Client: The target is a Cro/C1-type helix-turn-helix DNA-binding protein from Actinocrispum wychmicini: MLLLCHAVRMEMRDLQARIAENIKVLLAITGIRTQAALARGLGWEAAKITRLLQGKQEWTLSDIVTVGEAFRLDDPFLLTRPVTEVVGAIAPVATVNRQVTEADTRQ

The starting antibody Fv is: VH: QVQLQQSGAELVKPGASVKLSCKASGYTFTGYFMYWVKQRPGQGLEWIGEIDPDAGSTNFNEKFKSKATLTVDKSSSTAYMQLSSLTSEDSAVYYCTRMDYRGYWGQGTLVTVSA VL: DIQMTQSPASLSVSVGETVTITCRASENLGAYLAWYQQKQGKSPQLLVYAASNLADGVPSRFSGSGSGTQYSLKINSLQSEDFGSYYCQHFKDLSVTFGGGTKLEIK

Where is the site?

Consultant: It covers helical target residues between Glu21 and Arg40, the intervening Gly31–Thr34 loop, and patches around Val87 and Asp104. Numbering is sequential along each chain; binder residues are marked heavy or light, and all others are the target's. Every structure and binding effect here is computed, not measured.

Client: The starting design has no reliable pose, so its contacts are unknown. Before I order tyrosine in place of heavy Gly31, serine in place of heavy Phe33 and tyrosine in place of light Lys92, do they hurt binding?

Consultant: Yes, predicted binding suffers. There is still no dependable pose to explain why.

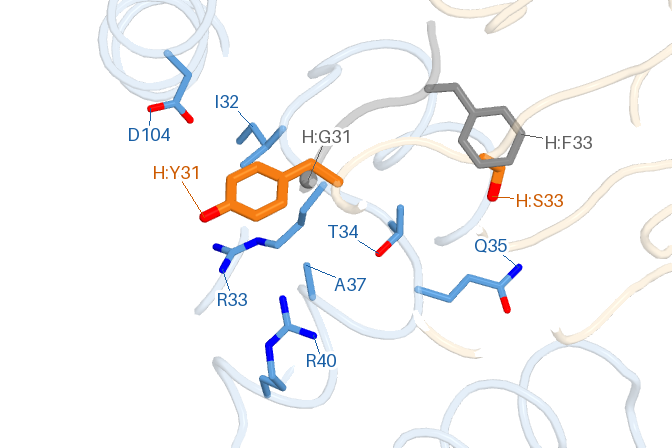
Heavy Gly31 to tyrosine and Phe33 to serine near target Ile32–Gln35, with old side chains gray, new ones orange and target residues blue. Only one of the repeated predictions is pictured each time, with dashes for its possible hydrogen bonds; the text counts only contacts that most of the models share.

Client: Is glutamate in place of heavy Tyr35, with alanine in place of heavy Tyr101, a downgrade?

Consultant: Yes, a predicted downgrade. The pose remains uncertain, and neither mutation can be singled out.

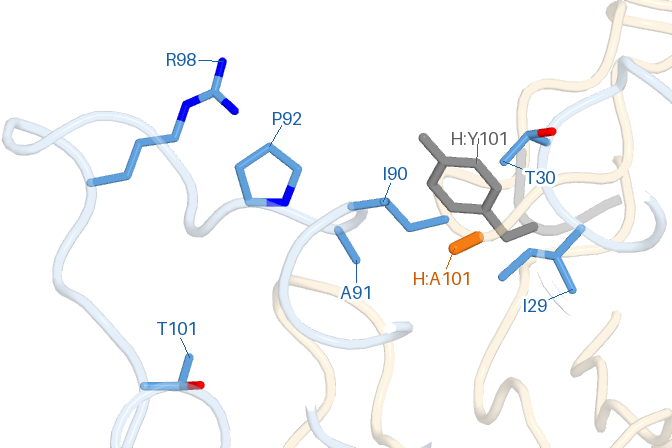
Heavy Tyr101 to alanine, with target Ile29, Thr30 and Pro92.

Client: What would you expect from arginine in place of heavy Asp54?

Consultant: Probably weaker binding, again without trustworthy contacts. The start remains the incumbent.

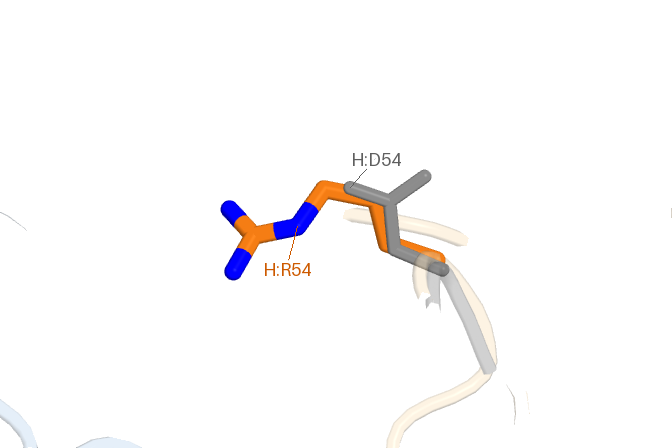
Heavy Asp54 to arginine, the old binder overlaid on the new pose, with no target residue close enough to draw.

Client: Which way does binding move with phenylalanine in place of both heavy Tyr101 and light Asn53?

Consultant: Sharply upward in the prediction, giving a new incumbent with a defined pose. Heavy Phe101 lies against Ile29, Thr30, Ala91 and Pro92, with a backbone-to-backbone hydrogen bond to Ile29. Light Phe53 covers Thr84, Val87 and Gly88. These largely nonpolar patches plausibly suit plain rings, though the mutations share the credit.

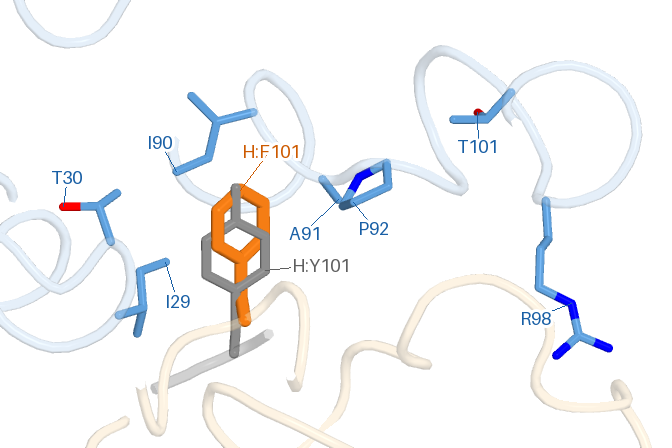
Heavy Tyr101 to phenylalanine, with target Ile29, Thr30 and Pro92.

Client: Heavy Phe33 touches Arg33 and Thr34 and bonds backbone to backbone with Gly31. What happens with alanine in its place, plus tyrosine in place of heavy Phe101 and asparagine in place of light Phe53?

Consultant: Binding likely falls steeply, and the pose becomes unreliable. Undoing the previous round is the obvious suspect, although the alanine is not tested separately.

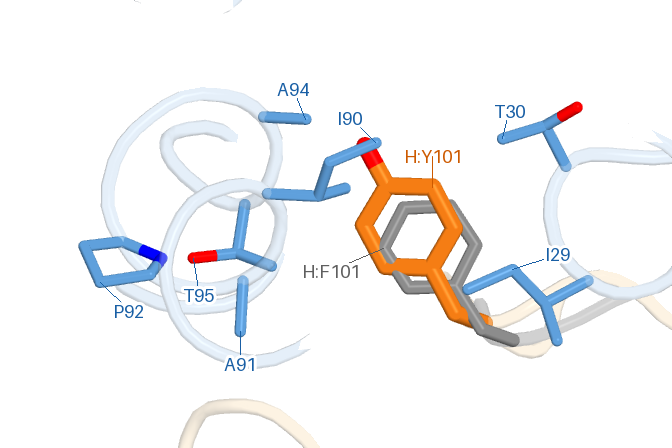
Heavy Phe101 to tyrosine, with target Ile29, Thr30 and Pro92.

Client: Heavy Met99 has no lasting target contact. Does asparagine in its place hurt?

Consultant: No, it is predicted to be essentially neutral. Asparagine grazes Ala28 and heavy Tyr32 gains Thr30, while heavy Phe101 loses its packing against Ile29. These may cancel; methionine stays.

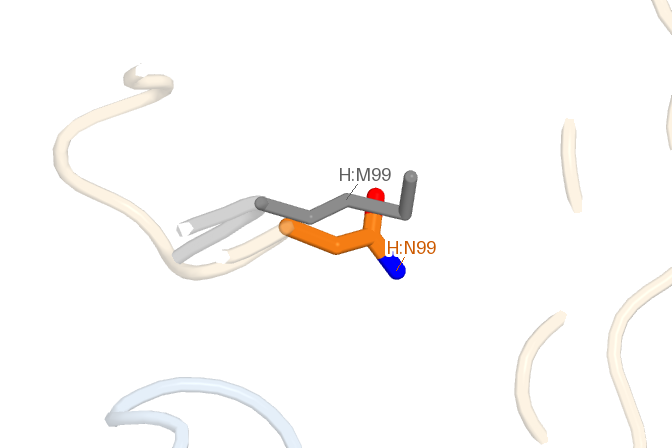
Heavy Met99 to asparagine, with no target residue close enough to draw.

Client: Is glycine in place of heavy Phe101, the ring between Ile29 and Pro92, a downgrade?

Consultant: Yes, a large predicted one, leaving no credible pose. Glycine can still make backbone bonds, so the ring's packing probably matters, perhaps along with a less flexible loop.

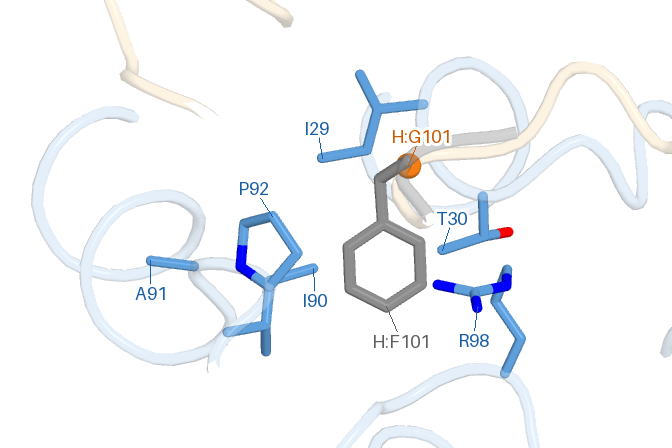
Heavy Phe101 to glycine, with target Ile29, Thr30 and Pro92.

Client: Light Tyr32 hydrogen-bonds to Glu21 and rests on Val25 and Ala28; light Val96 brushes Arg33. What should histidine in place of the tyrosine and tryptophan in place of the valine do?

Consultant: Probably weaken binding. Histidine keeps Glu21 and Val25 but loses Ala28, and tryptophan presses against Arg33. The pose shifts, and heavy Phe101 leaves Thr30. Either mutation could be unsettling the fit.

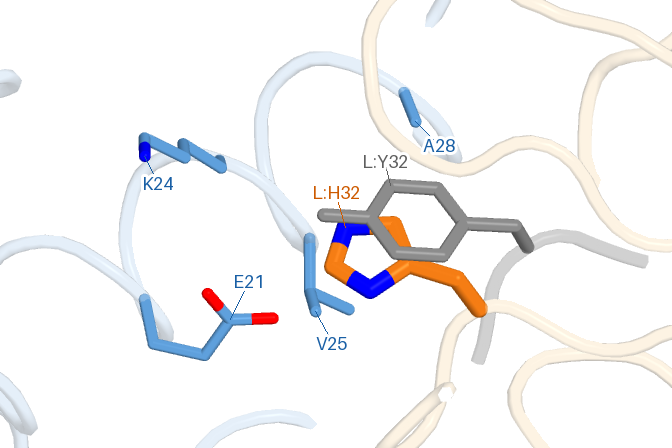
Light Tyr32 to histidine, with target Glu21, Val25 and Ala28.

Client: Heavy Gly31 skims Ile32, heavy Tyr32 touches the target's Gly31, and heavy Phe33 lies against Arg33 and Thr34. Where does binding go with lysine, threonine and alanine in their respective places?

Consultant: Upward, by prediction, and all three join the incumbent. The pose shifts, with threonine keeping the Gly31 contact and alanine the backbone bond. Smaller side chains may let the loops settle together, but the contacts don't explain the gain: lysine even sits near the like-charged Arg72.

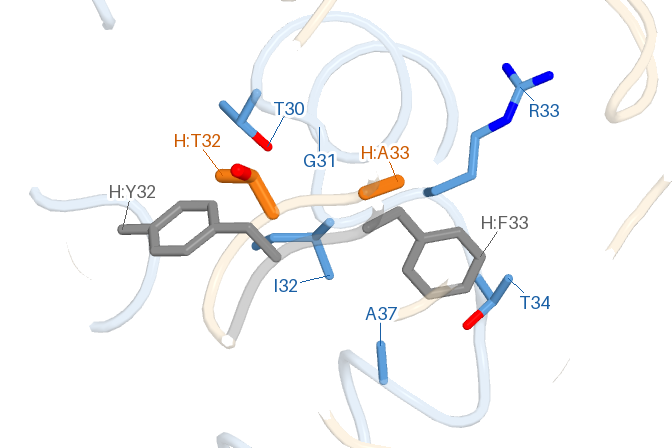
Heavy Phe33 to alanine and Tyr32 to threonine, with target Thr30–Thr34.

Client: Light Ala31 touches Val25. What happens with valine in its place?

Consultant: Binding likely goes up, and valine is kept. It reaches Val83 as well as Val25, presumably burying more nonpolar surface between the two helices.

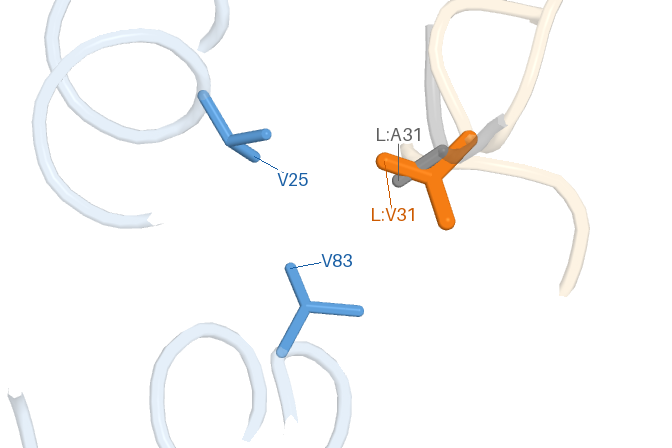
Light Ala31 to valine, with target Val25 and Val83.

Client: Light Phe53 covers Thr84, Val87 and Gly88. Does tyrosine in its place hurt?

Consultant: Yes, modelled binding suffers. Tyrosine hydrogen-bonds to Thr84's backbone but stops packing against that residue. The bond may not repay the lost packing and the cost of taking a hydroxyl out of water.

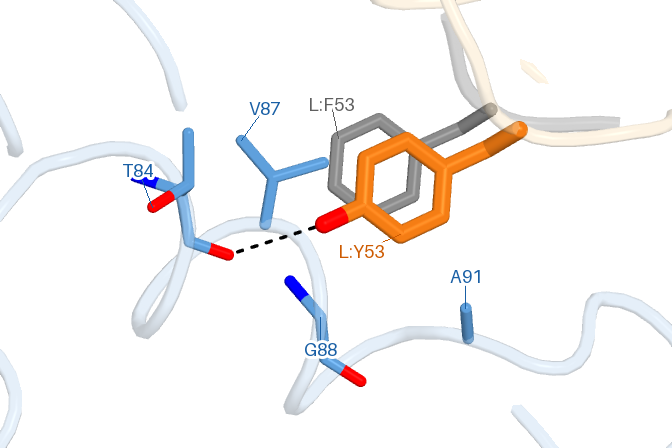
Light Phe53 to tyrosine, with target Thr84, Val87 and Gly88.

Client: Light Tyr49, in the framework, shares Val87 with light Phe53. Is methionine in place of Tyr49, with leucine in place of Phe53, a downgrade?

Consultant: Yes, a computed downgrade. Methionine contacts Ile29 instead, and leucine retains only Val87. Broad rings seem to cover this helix better, though the two effects are inseparable here.

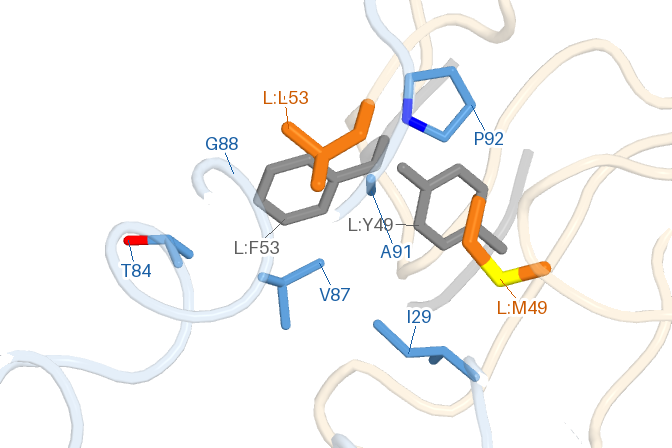
Light Phe53 to leucine and Tyr49 to methionine, with target Ile29 and Val87.

Client: What do you expect from arginine in place of light Tyr32, which meets Glu21, Val25 and Ala28?

Consultant: Probably weaker binding. Arginine forms a salt bridge with Glu21 and keeps Val25, but loses Ala28, as histidine does. Light Leu94 also loses Arg33. Tyrosine's combination of packing and hydrogen bonding apparently outweighs the charge pair.

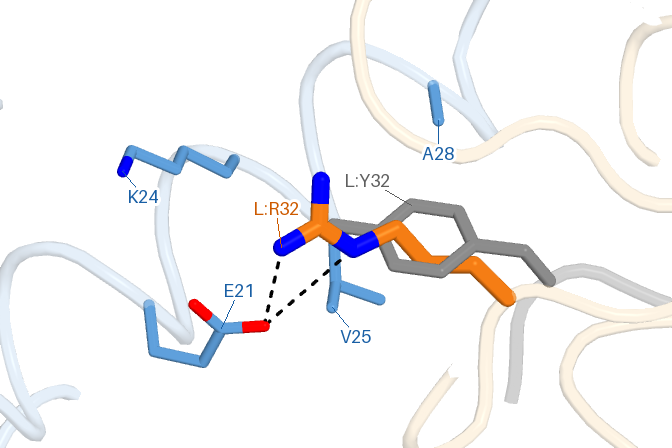
Light Tyr32 to arginine, with target Glu21, Val25 and Ala28.

Client: Heavy Gly26 grazes Asp104 and Thr105, heavy Ala55 grazes Arg40, and light Tyr49 rests on Val87. Which way does binding move with tyrosine, glutamine and serine in their respective places?

Consultant: Downward, the prediction says. The new tyrosine finds no stable partner, glutamine leans on Arg40, and serine only brushes Ile29. Uncovering Val87 is one possible cause.

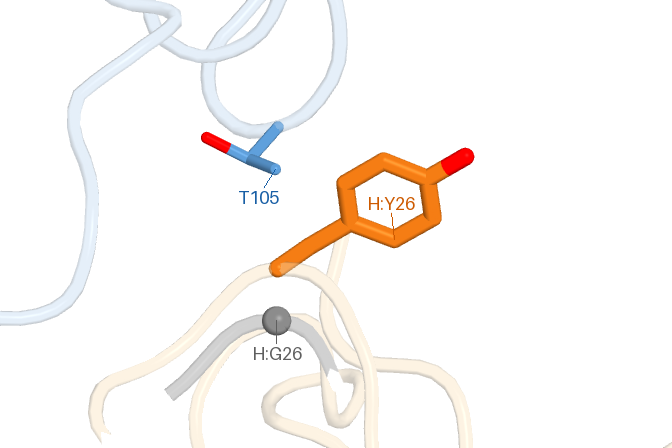
Heavy Gly26 to tyrosine, with target Thr105.

Client: Heavy Tyr27 touches Asp104. What happens with arginine in its place and leucine in place of heavy Ala55, beside Arg40?

Consultant: Binding likely drops. Arginine makes no lasting contact. Leucine meets Ala36 and Arg40, but the pose shifts and heavy Asp52 loses its salt bridge to Arg40, which may cost more than the packing adds.

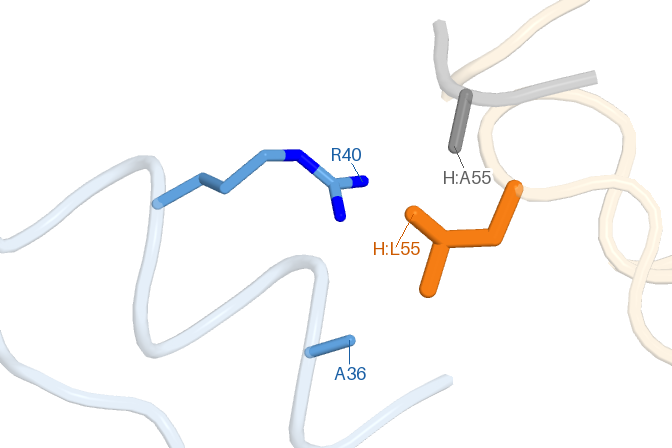
Heavy Ala55 to leucine, with target Ala36 and Arg40.

Client: Heavy Arg98 forms a salt bridge with Asp104. Does tryptophan in its place hurt, together with threonine in place of light Tyr49, on Val87?

Consultant: Yes, predicted binding suffers. The pose moves, tryptophan holds no target contact, and threonine merely skims Ile29. Losing either the bridge or the Val87 packing could be responsible.

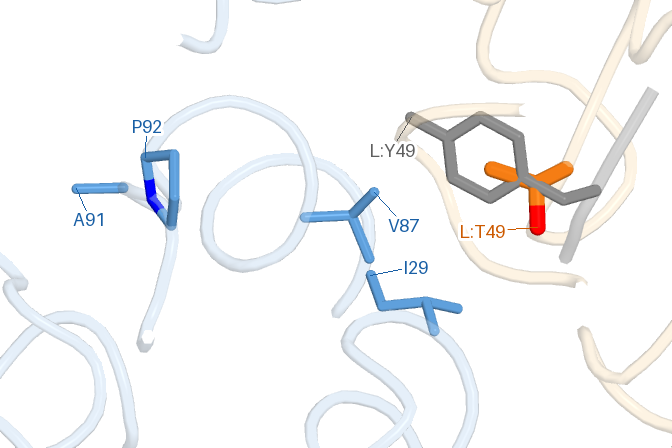
Light Tyr49 to threonine, with target Ile29 and Val87.

Client: Heavy Tyr35 lies against Arg33 and hydrogen-bonds to it. Is aspartate in its place a downgrade?

Consultant: No, a predicted upgrade, and the new incumbent. Aspartate forms a salt bridge with Arg33, and heavy Met99 gains a backbone hydrogen bond to that arginine. A short acid probably offers both room and a countercharge. The earlier glutamate here is no fair comparison, since that variant also lacks the ring at heavy 101.

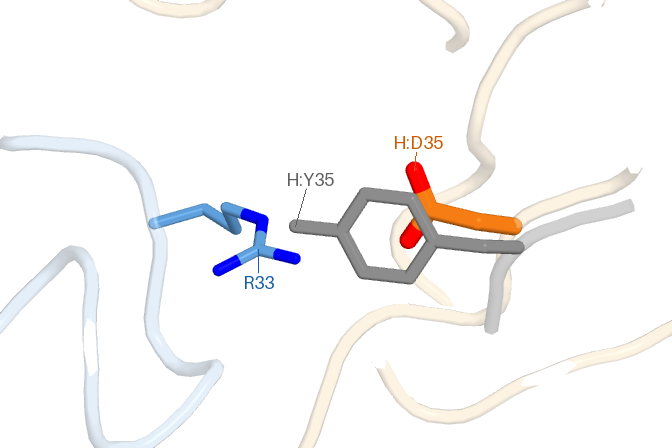
Heavy Tyr35 to aspartate, with target Arg33.

Client: Heavy Asp52 has a salt bridge to Arg40. What should phenylalanine in its place do?

Consultant: Probably weaken binding. The ring settles against Arg33 and Thr34 but cannot replace the bridge, suggesting this basic patch prefers an acid.

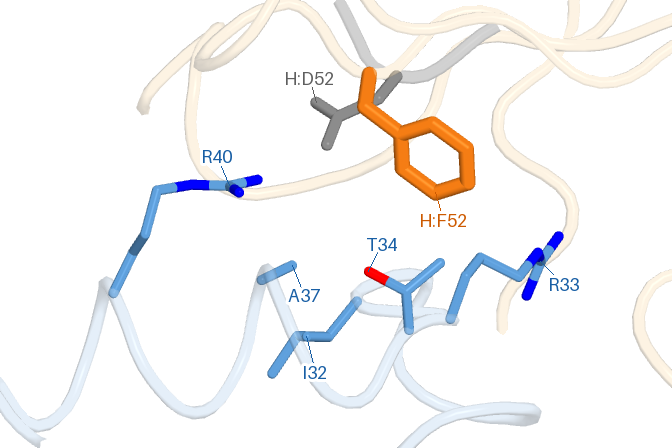
Heavy Asp52 to phenylalanine, with target Arg33, Thr34 and Arg40.

Client: Which design is best overall?

Consultant: The incumbent from the heavy Asp35 round, with a confident modelled interface and predicted binding far above the start. It carries heavy Lys31, Thr32, Ala33, Asp35 and Phe101, plus light Val31 and Phe53: VH: QVQLQQSGAELVKPGASVKLSCKASGYTFTKTAMDWVKQRPGQGLEWIGEIDPDAGSTNFNEKFKSKATLTVDKSSSTAYMQLSSLTSEDSAVYYCTRMDFRGYWGQGTLVTVSA VL: DIQMTQSPASLSVSVGETVTITCRASENLGVYLAWYQQKQGKSPQLLVYAASFLADGVPSRFSGSGSGTQYSLKINSLQSEDFGSYYCQHFKDLSVTFGGGTKLEIK

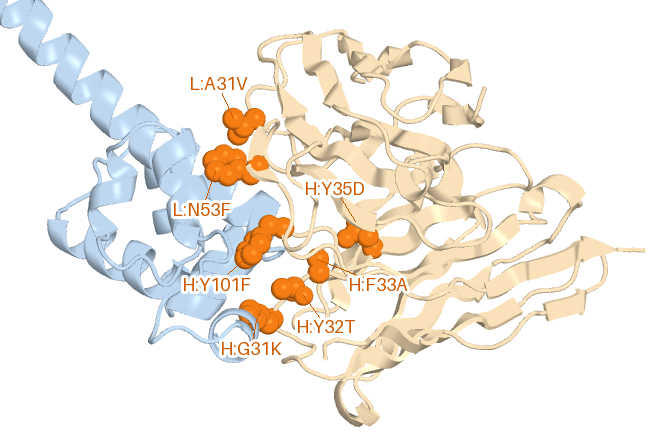
The final complex, target pale blue and binder pale orange, with side chains that differ from the start as orange spheres.

Client: So what does this target want?

Consultant: The predictions favor nonpolar cover for its helices: phenylalanine at heavy 101 against Thr30, Ile90 and Pro92, phenylalanine at light 53 over Val87, and valine at light 31 between Val25 and Val83. Tyrosine suits light 32, combining packing with a bond to Glu21, and probably light 49, although its replacements all come with other mutations.

They also favor matching charges: heavy Asp35 and Glu50 at Arg33, heavy Asp52 and Asp54 at Arg40, and heavy Arg102 at Asp104. Backbone bonds from heavy Ala33 to Gly31 and heavy Phe101 to Ile29 complete the fit. They argue against stripping the ring from heavy 101, trading aromatic packing at light 32 or 53 for a polar bond, and adding bulk at the expense of the Arg40 salt bridge.